Side-chain swaps in an antibody Fv against a cupin protein

The target was a cupin type-2 domain-containing protein from Bacillota.

Target sequence (residues cited without a prefix): METFQLADKMVFSDKSLTKKIIYSDNSILVFVLNFKPGQVLPPHTHPGMVTIVQILQGTAIFTVDGKDTQLTSGQGLICQEKEMLSLQNSGDEDLSLYVTLSPGPENKIFAEEI

Starting Fv (heavy chain H:, light chain L:, each numbered sequentially): VH: QVQLQQSGAELVRPGTSVKISCKASGYKFTGFAMGWVKQRPGHGLEWIGDILILFGRTNYNEKFKGKATLTADTSSSTAYMQLSSLTSEDSAVYFCATSDGTLRYWGQGTTLTVSS VL: DIQMTQSSSSFSVSLGDRTTITCKASEDISSHLAWFQQKPGNAPRLLISGGTTLQTGVPSRFSGSGSGKDYTLSITSLQTEDVATYYCQQSKKLPYTFGGGTKLEIK

All structures and outcomes here were computed predictions, unverified by experiment.

The first mutant changed H:leucine 54 to methionine in CDR-H2. The leucine had rested against the target's Leu17, Lys19 and Ile114, with a backbone hydrogen bond to Lys19. Compared with the starting design, the mutant was predicted to bind tighter, and it became the template for further swaps. Methionine kept the hydrogen bond and traded packing against Lys19 for Leu41, while H:Phe55 lost Leu41 and H:Lys28 lost Ser16. Its flexible, unbranched chain probably fitted this hydrophobic patch better.

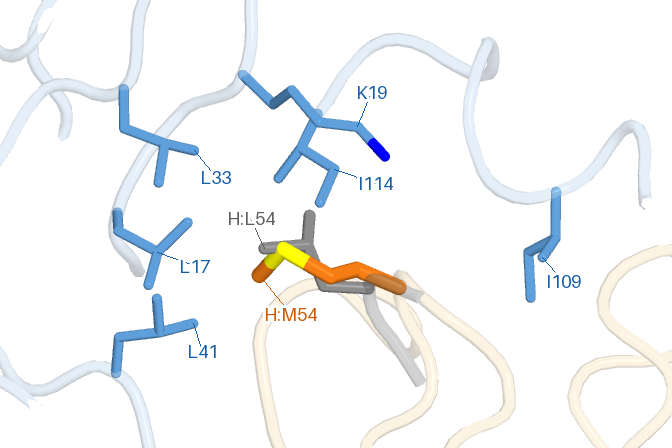
H:leucine 54 to methionine near Leu17, Lys19, Leu41 and Ile114, with the old side chain gray, the new one orange and target residues blue. Throughout, dashed lines are the polar contacts of just the one model drawn; only those that persist from model to model count as bonds in the text.

The second mutant combined H:threonine 30 to serine in CDR-H1 with H:phenylalanine 55 to glutamine in CDR-H2. The threonine had touched Ile114, and the phenylalanine had sat among the target's Phe31, His44, His46 and Phe110. As a result of these swaps, predicted affinity fell steeply. No reliable complex emerged, but losing a ring from that aromatic cluster was a plausible cause.

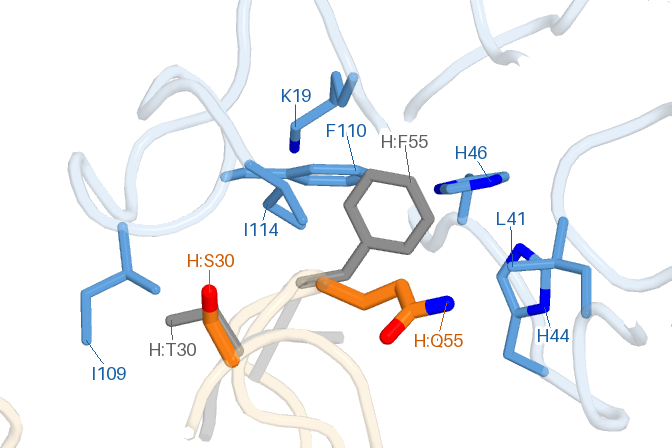
H:phenylalanine 55 to glutamine and H:threonine 30 to serine, with His44, His46, Phe110 and Ile114.

Next came H:glycine 31 to valine in CDR-H1 and H:methionine 54 to isoleucine. The glycine had grazed Ser16, Leu17 and Ile114, while the methionine had lain against Leu17, Leu41 and Ile114. This mutant showed much poorer predicted binding. Its placement was uncertain, though either residue, branching close to the backbone, might have crowded the patch.

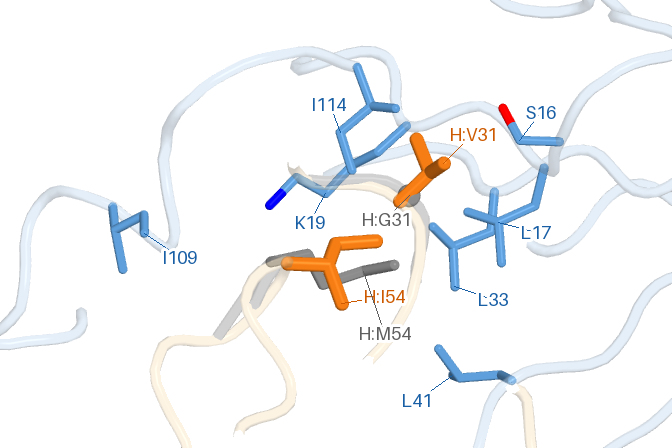
H:methionine 54 to isoleucine and H:glycine 31 to valine, with Ser16, Leu17, Leu41 and Ile114.

The fourth mutant paired H:glycine 56 to tryptophan in CDR-H2 with L:leucine 94 to valine in CDR-L3. The glycine had brushed Ile109, and the leucine had contacted Pro43 and Met84. Against the template, this pair was expected to bind far more weakly. Tryptophan reached Asn107 and Ile109, but the shorter valine held no steady contact. Lost light-chain packing or lost glycine flexibility could have outweighed the gain.

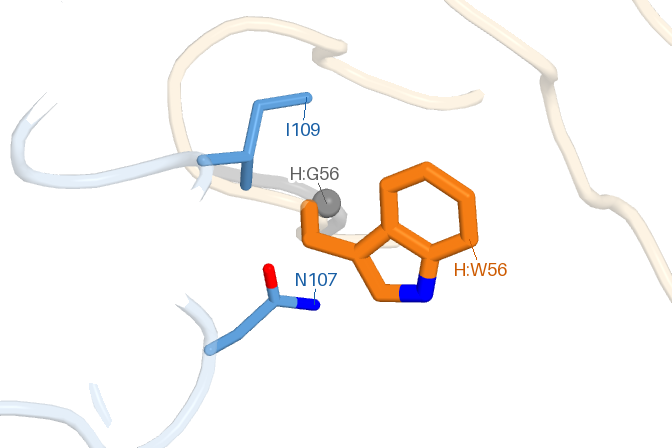
H:glycine 56 to tryptophan, with Asn107 and Ile109.

The fifth changed H:phenylalanine 55 to isoleucine, at the aromatic cluster, and H:aspartate 100 to glutamate, where CDR-H3 had skimmed Val40 and Pro42. With these swaps, computed affinity dropped sharply. No binding arrangement could be trusted, but the result hinted that hydrophobicity alone could not replace a flat ring.

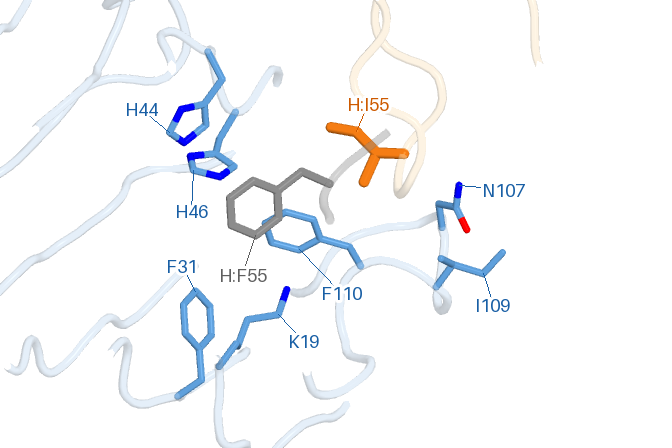
H:phenylalanine 55 to isoleucine, with the target's Phe31, His44, His46 and Phe110.

The sixth joined H:glycine 31 to phenylalanine, beside Leu17, with H:arginine 57 to tyrosine in CDR-H2. The arginine had lain along His44 and His46, hydrogen bonding to His46 and the Thr45 backbone. The mutant showed far poorer modelled binding. It could not be placed reliably, so a clash at H:31 and the loss of arginine's hydrogen bonds remained conjectures.

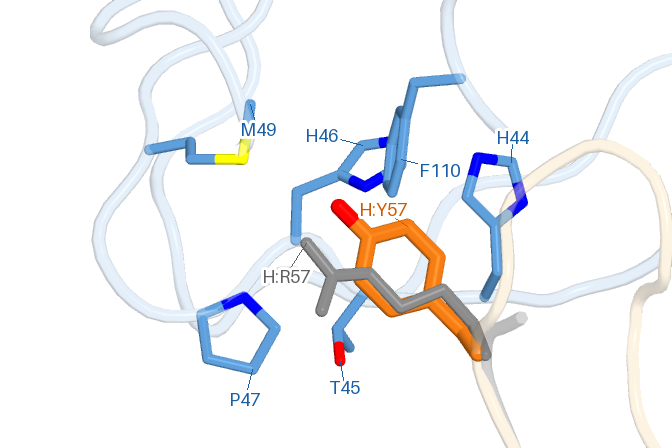
H:arginine 57 to tyrosine, overlaid on the template's pose, with His44, Thr45 and His46.

The seventh made two CDR-H2 swaps, H:glycine 56 to serine and H:asparagine 59 to glutamine. The glycine had just reached Ile109, and the asparagine had hydrogen bonded to the Pro43 backbone. Relative to the template, predicted binding was much weaker. There were no dependable contacts to explain this. Serine might have restricted the loop, or the longer amide might have overshot its partner.

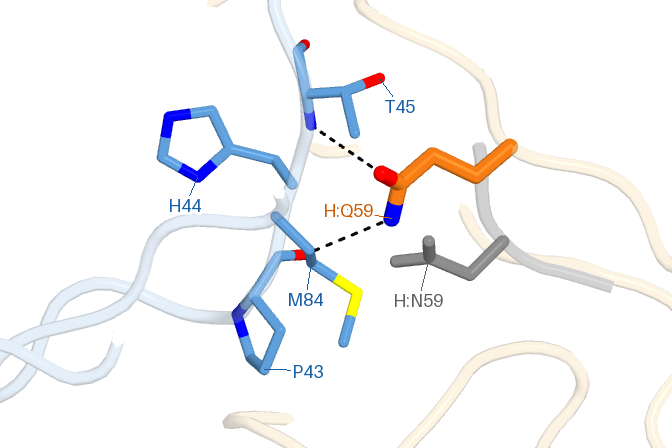
H:asparagine 59 to glutamine, with Pro43, His44, Thr45 and Met84.

The eighth carried H:lysine 28 to glutamate in CDR-H1 and L:leucine 94 to tyrosine. The lysine had leaned on Ile114, the leucine on Pro43 and Met84. Following these swaps, expected affinity decreased greatly. The complex was left uncertain, and either the charge reversal or the bulkier ring could have been responsible.

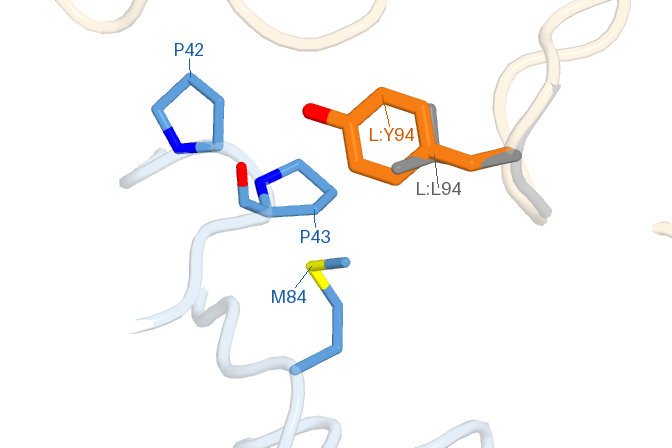
L:leucine 94 to tyrosine, overlaid on the template's pose, with Pro42, Pro43 and Met84.

The ninth combined H:glycine 31 to alanine with L:serine 31 to asparagine in CDR-L1. The glycine had lightly touched Ser16, Leu17 and Ile114, whereas the serine had no lasting contact. This mutant showed better predicted binding, and both swaps entered the template. Alanine settled against Leu17 and the asparagine made no steady contact, while H:Met54 lost its backbone hydrogen bond to Lys19. A methyl group probably filled a space too small for valine or phenylalanine, although neither swap was tested alone.

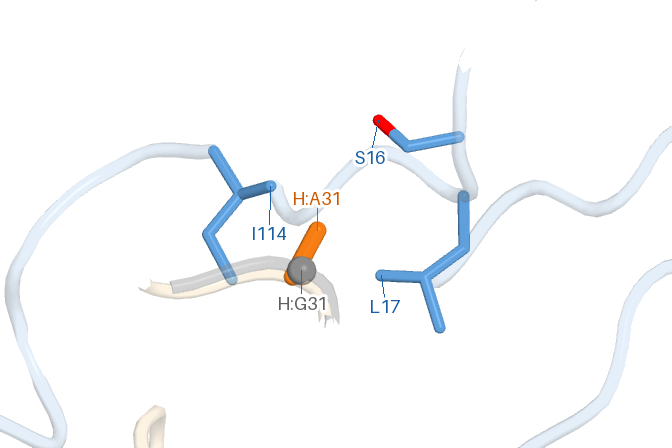
H:glycine 31 to alanine, with Ser16, Leu17 and Ile114.

The tenth paired H:threonine 30 to leucine with L:lysine 92 to arginine in CDR-L3. The threonine had contacted Ile114, and the lysine had formed a salt bridge with Asp68. Set against the template, the mutant was predicted to bind tighter, so both swaps were kept. Leucine spread across Ile109, Glu112 and Ile114, and arginine preserved the salt bridge. Broader nonpolar packing was a likely reason, though the arginine may also have contributed.

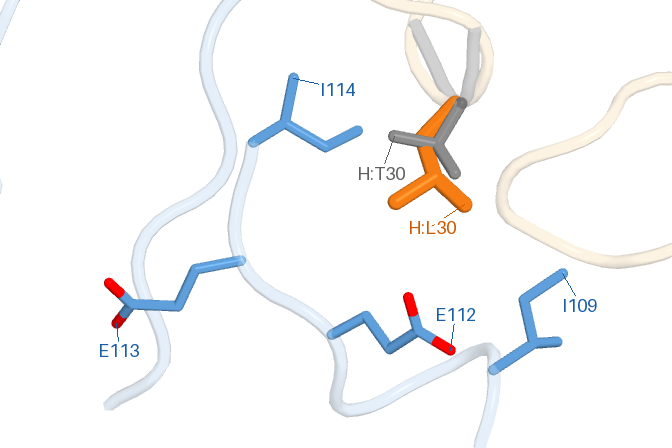
H:threonine 30 to leucine, with Ile109, Glu112 and Ile114.

The eleventh changed H:alanine 31 to serine and, in CDR-L3, L:tyrosine 96 to valine. The alanine had rested on Leu17, and the tyrosine had grazed Pro43. As a result, modelled affinity decreased, and the template stood. Serine exchanged the Leu17 packing for a hydrogen bond to Ser16, valine had no stable contact, and H:Arg57 gained Pro47. The new bond perhaps did not repay the lost packing, or removing the tyrosine carried its own cost.

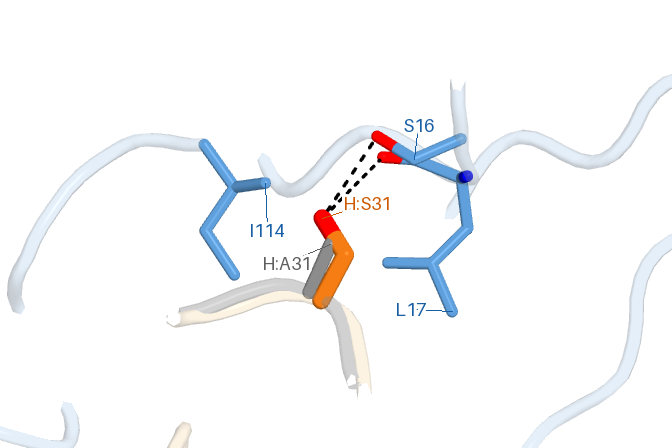
H:alanine 31 to serine, with Ser16, Leu17 and Ile114.

The twelfth swapped H:glycine 56 to phenylalanine, at the edge of Ile109, and H:arginine 57 to glutamine, where the arginine had engaged His44, Thr45 and His46. It showed much poorer computed binding. Phenylalanine met Ile109, and glutamine touched His44 and hydrogen bonded to Thr45 but missed His46. Elsewhere, H:Ala31 lost Leu17, H:Leu52 lost Leu41 and H:Phe55 lost the target's Phe31, suggesting that the wider interface had shifted.

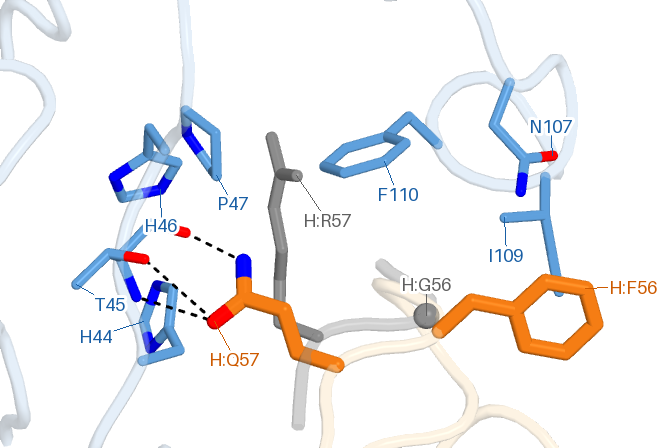
H:arginine 57 to glutamine and H:glycine 56 to phenylalanine, with His44, Thr45, His46 and Ile109.

The thirteenth combined H:phenylalanine 55 to asparagine with H:arginine 57 to glutamine. Both old residues had contacted His44 and His46. Compared with the template, the mutant was expected to bind far more weakly. Asparagine kept only Phe110 from the aromatic cluster and made a backbone hydrogen bond to Asn107, while glutamine again bonded to Thr45 and missed His46. H:Met54 gained a backbone hydrogen bond with Phe110, but H:Leu30, H:Ala31 and H:Leu52 lost Ile109, Leu17 and Leu41, respectively. New polar contacts apparently could not make up for lost packing.

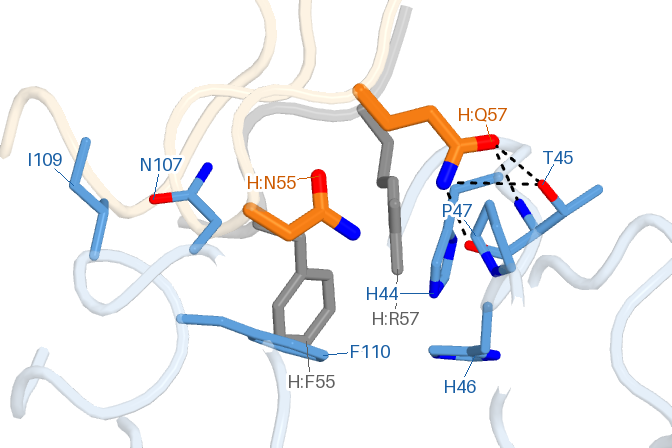
H:arginine 57 to glutamine and H:phenylalanine 55 to asparagine, with Thr45, His46, Asn107 and Phe110.

The fourteenth changed H:isoleucine 53 to methionine, where CDR-H2 had brushed Ile109, and H:arginine 57 to lysine, where it had bonded to Thr45 and His46. With these swaps, predicted affinity fell greatly. Methionine still only skimmed Ile109, and lysine touched His44 and Phe110 without arginine's hydrogen bonds. H:Met54 gained Lys19 and Leu33, while H:Ala31 lost Leu17 and H:Leu52 lost Leu41. Positive charge alone seemed insufficient at H:57, although the other swap could not be excluded.

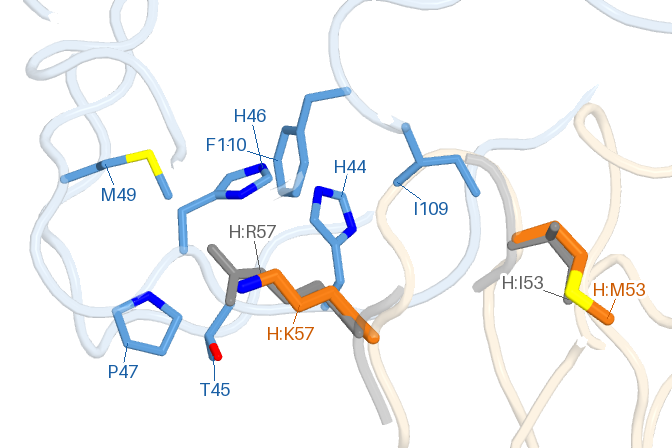
H:arginine 57 to lysine and H:isoleucine 53 to methionine, with His44, His46, Ile109 and Phe110.

The fifteenth paired H:leucine 52 to asparagine in CDR-H2 with H:aspartate 100 to glutamate. The leucine had nestled against Leu41, Pro42 and His44, and the aspartate had grazed Val40 and Pro42. The mutant showed far poorer predicted binding. No dependable structure resulted. A polar amide may have suited that largely nonpolar surface badly, but the glutamate had now appeared in two steep losses.

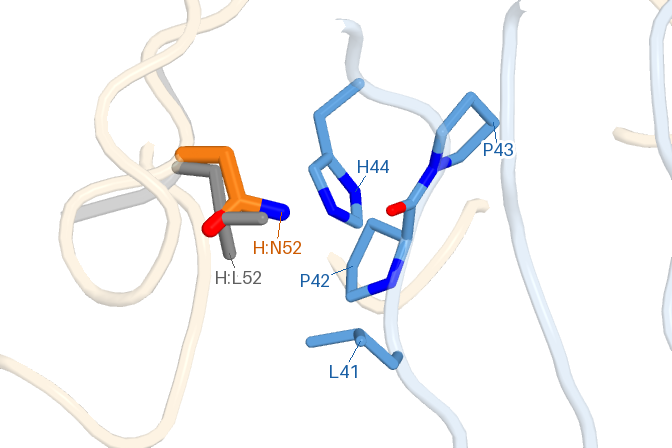
H:leucine 52 to asparagine, overlaid on the template's pose, with Leu41, Pro42 and His44.

The sixteenth carried H:lysine 28 to leucine and H:phenylalanine 55 to asparagine. The lysine had only brushed Ser16 and Ile114, while the phenylalanine had occupied the aromatic cluster. Against the template, modelled binding was much weaker. The binder's position was unresolved, but the outcome matched every other removal of this ring, pointing to it as the likelier cause.

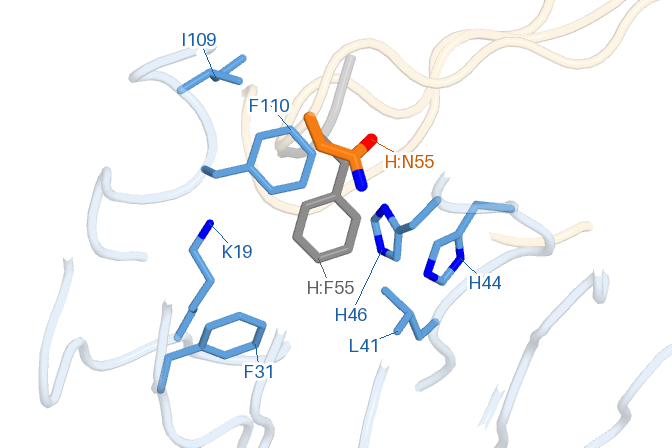
H:phenylalanine 55 to asparagine, overlaid on the template's pose, with the target's Phe31, His44, His46 and Phe110.

The best design overall was the tenth mutant, carrying H:Leu30, H:Ala31, H:Met54, L:Asn31 and L:Arg92. Its interface was modelled with confidence, and it was predicted to bind far better than the start.

Final Fv: VH: QVQLQQSGAELVRPGTSVKISCKASGYKFLAFAMGWVKQRPGHGLEWIGDILIMFGRTNYNEKFKGKATLTADTSSSTAYMQLSSLTSEDSAVYFCATSDGTLRYWGQGTTLTVSS VL: DIQMTQSSSSFSVSLGDRTTITCKASEDISNHLAWFQQKPGNAPRLLISGGTTLQTGVPSRFSGSGSGKDYTLSITSLQTEDVATYYCQQSRKLPYTFGGGTKLEIK

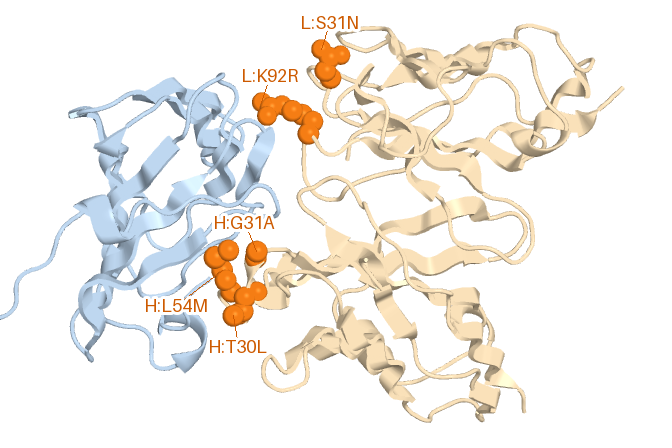
The whole final complex, with the target pale blue, the binder pale orange and side chains that differ from the start as orange spheres.

For this target, the predictions favored an interface centered on CDR-H2: an aromatic ring at H:55 among the target's Phe31, His44, His46 and Phe110, and arginine at H:57 bonding to Thr45 and His46. Beside these, they favored leucine at H:52 against Leu41 and Pro42, flexible methionine at H:54 against Leu17, Leu41 and Ile114, and a short amide at H:59 for the Pro43 backbone. Further out, they preferred leucine at H:30 for Ile109 and Ile114, small nonpolar alanine at H:31 for Leu17, a positive charge at L:92 for Asp68, and leucine at L:94 for Pro43 and Met84. They disfavored mutants that replaced H:Phe55, H:Gly56 or H:Arg57, put bulk at H:31, or traded nonpolar packing for polar groups. Only methionine at H:54 was tested alone, so the other preferences were inferences from contacts and paired swaps.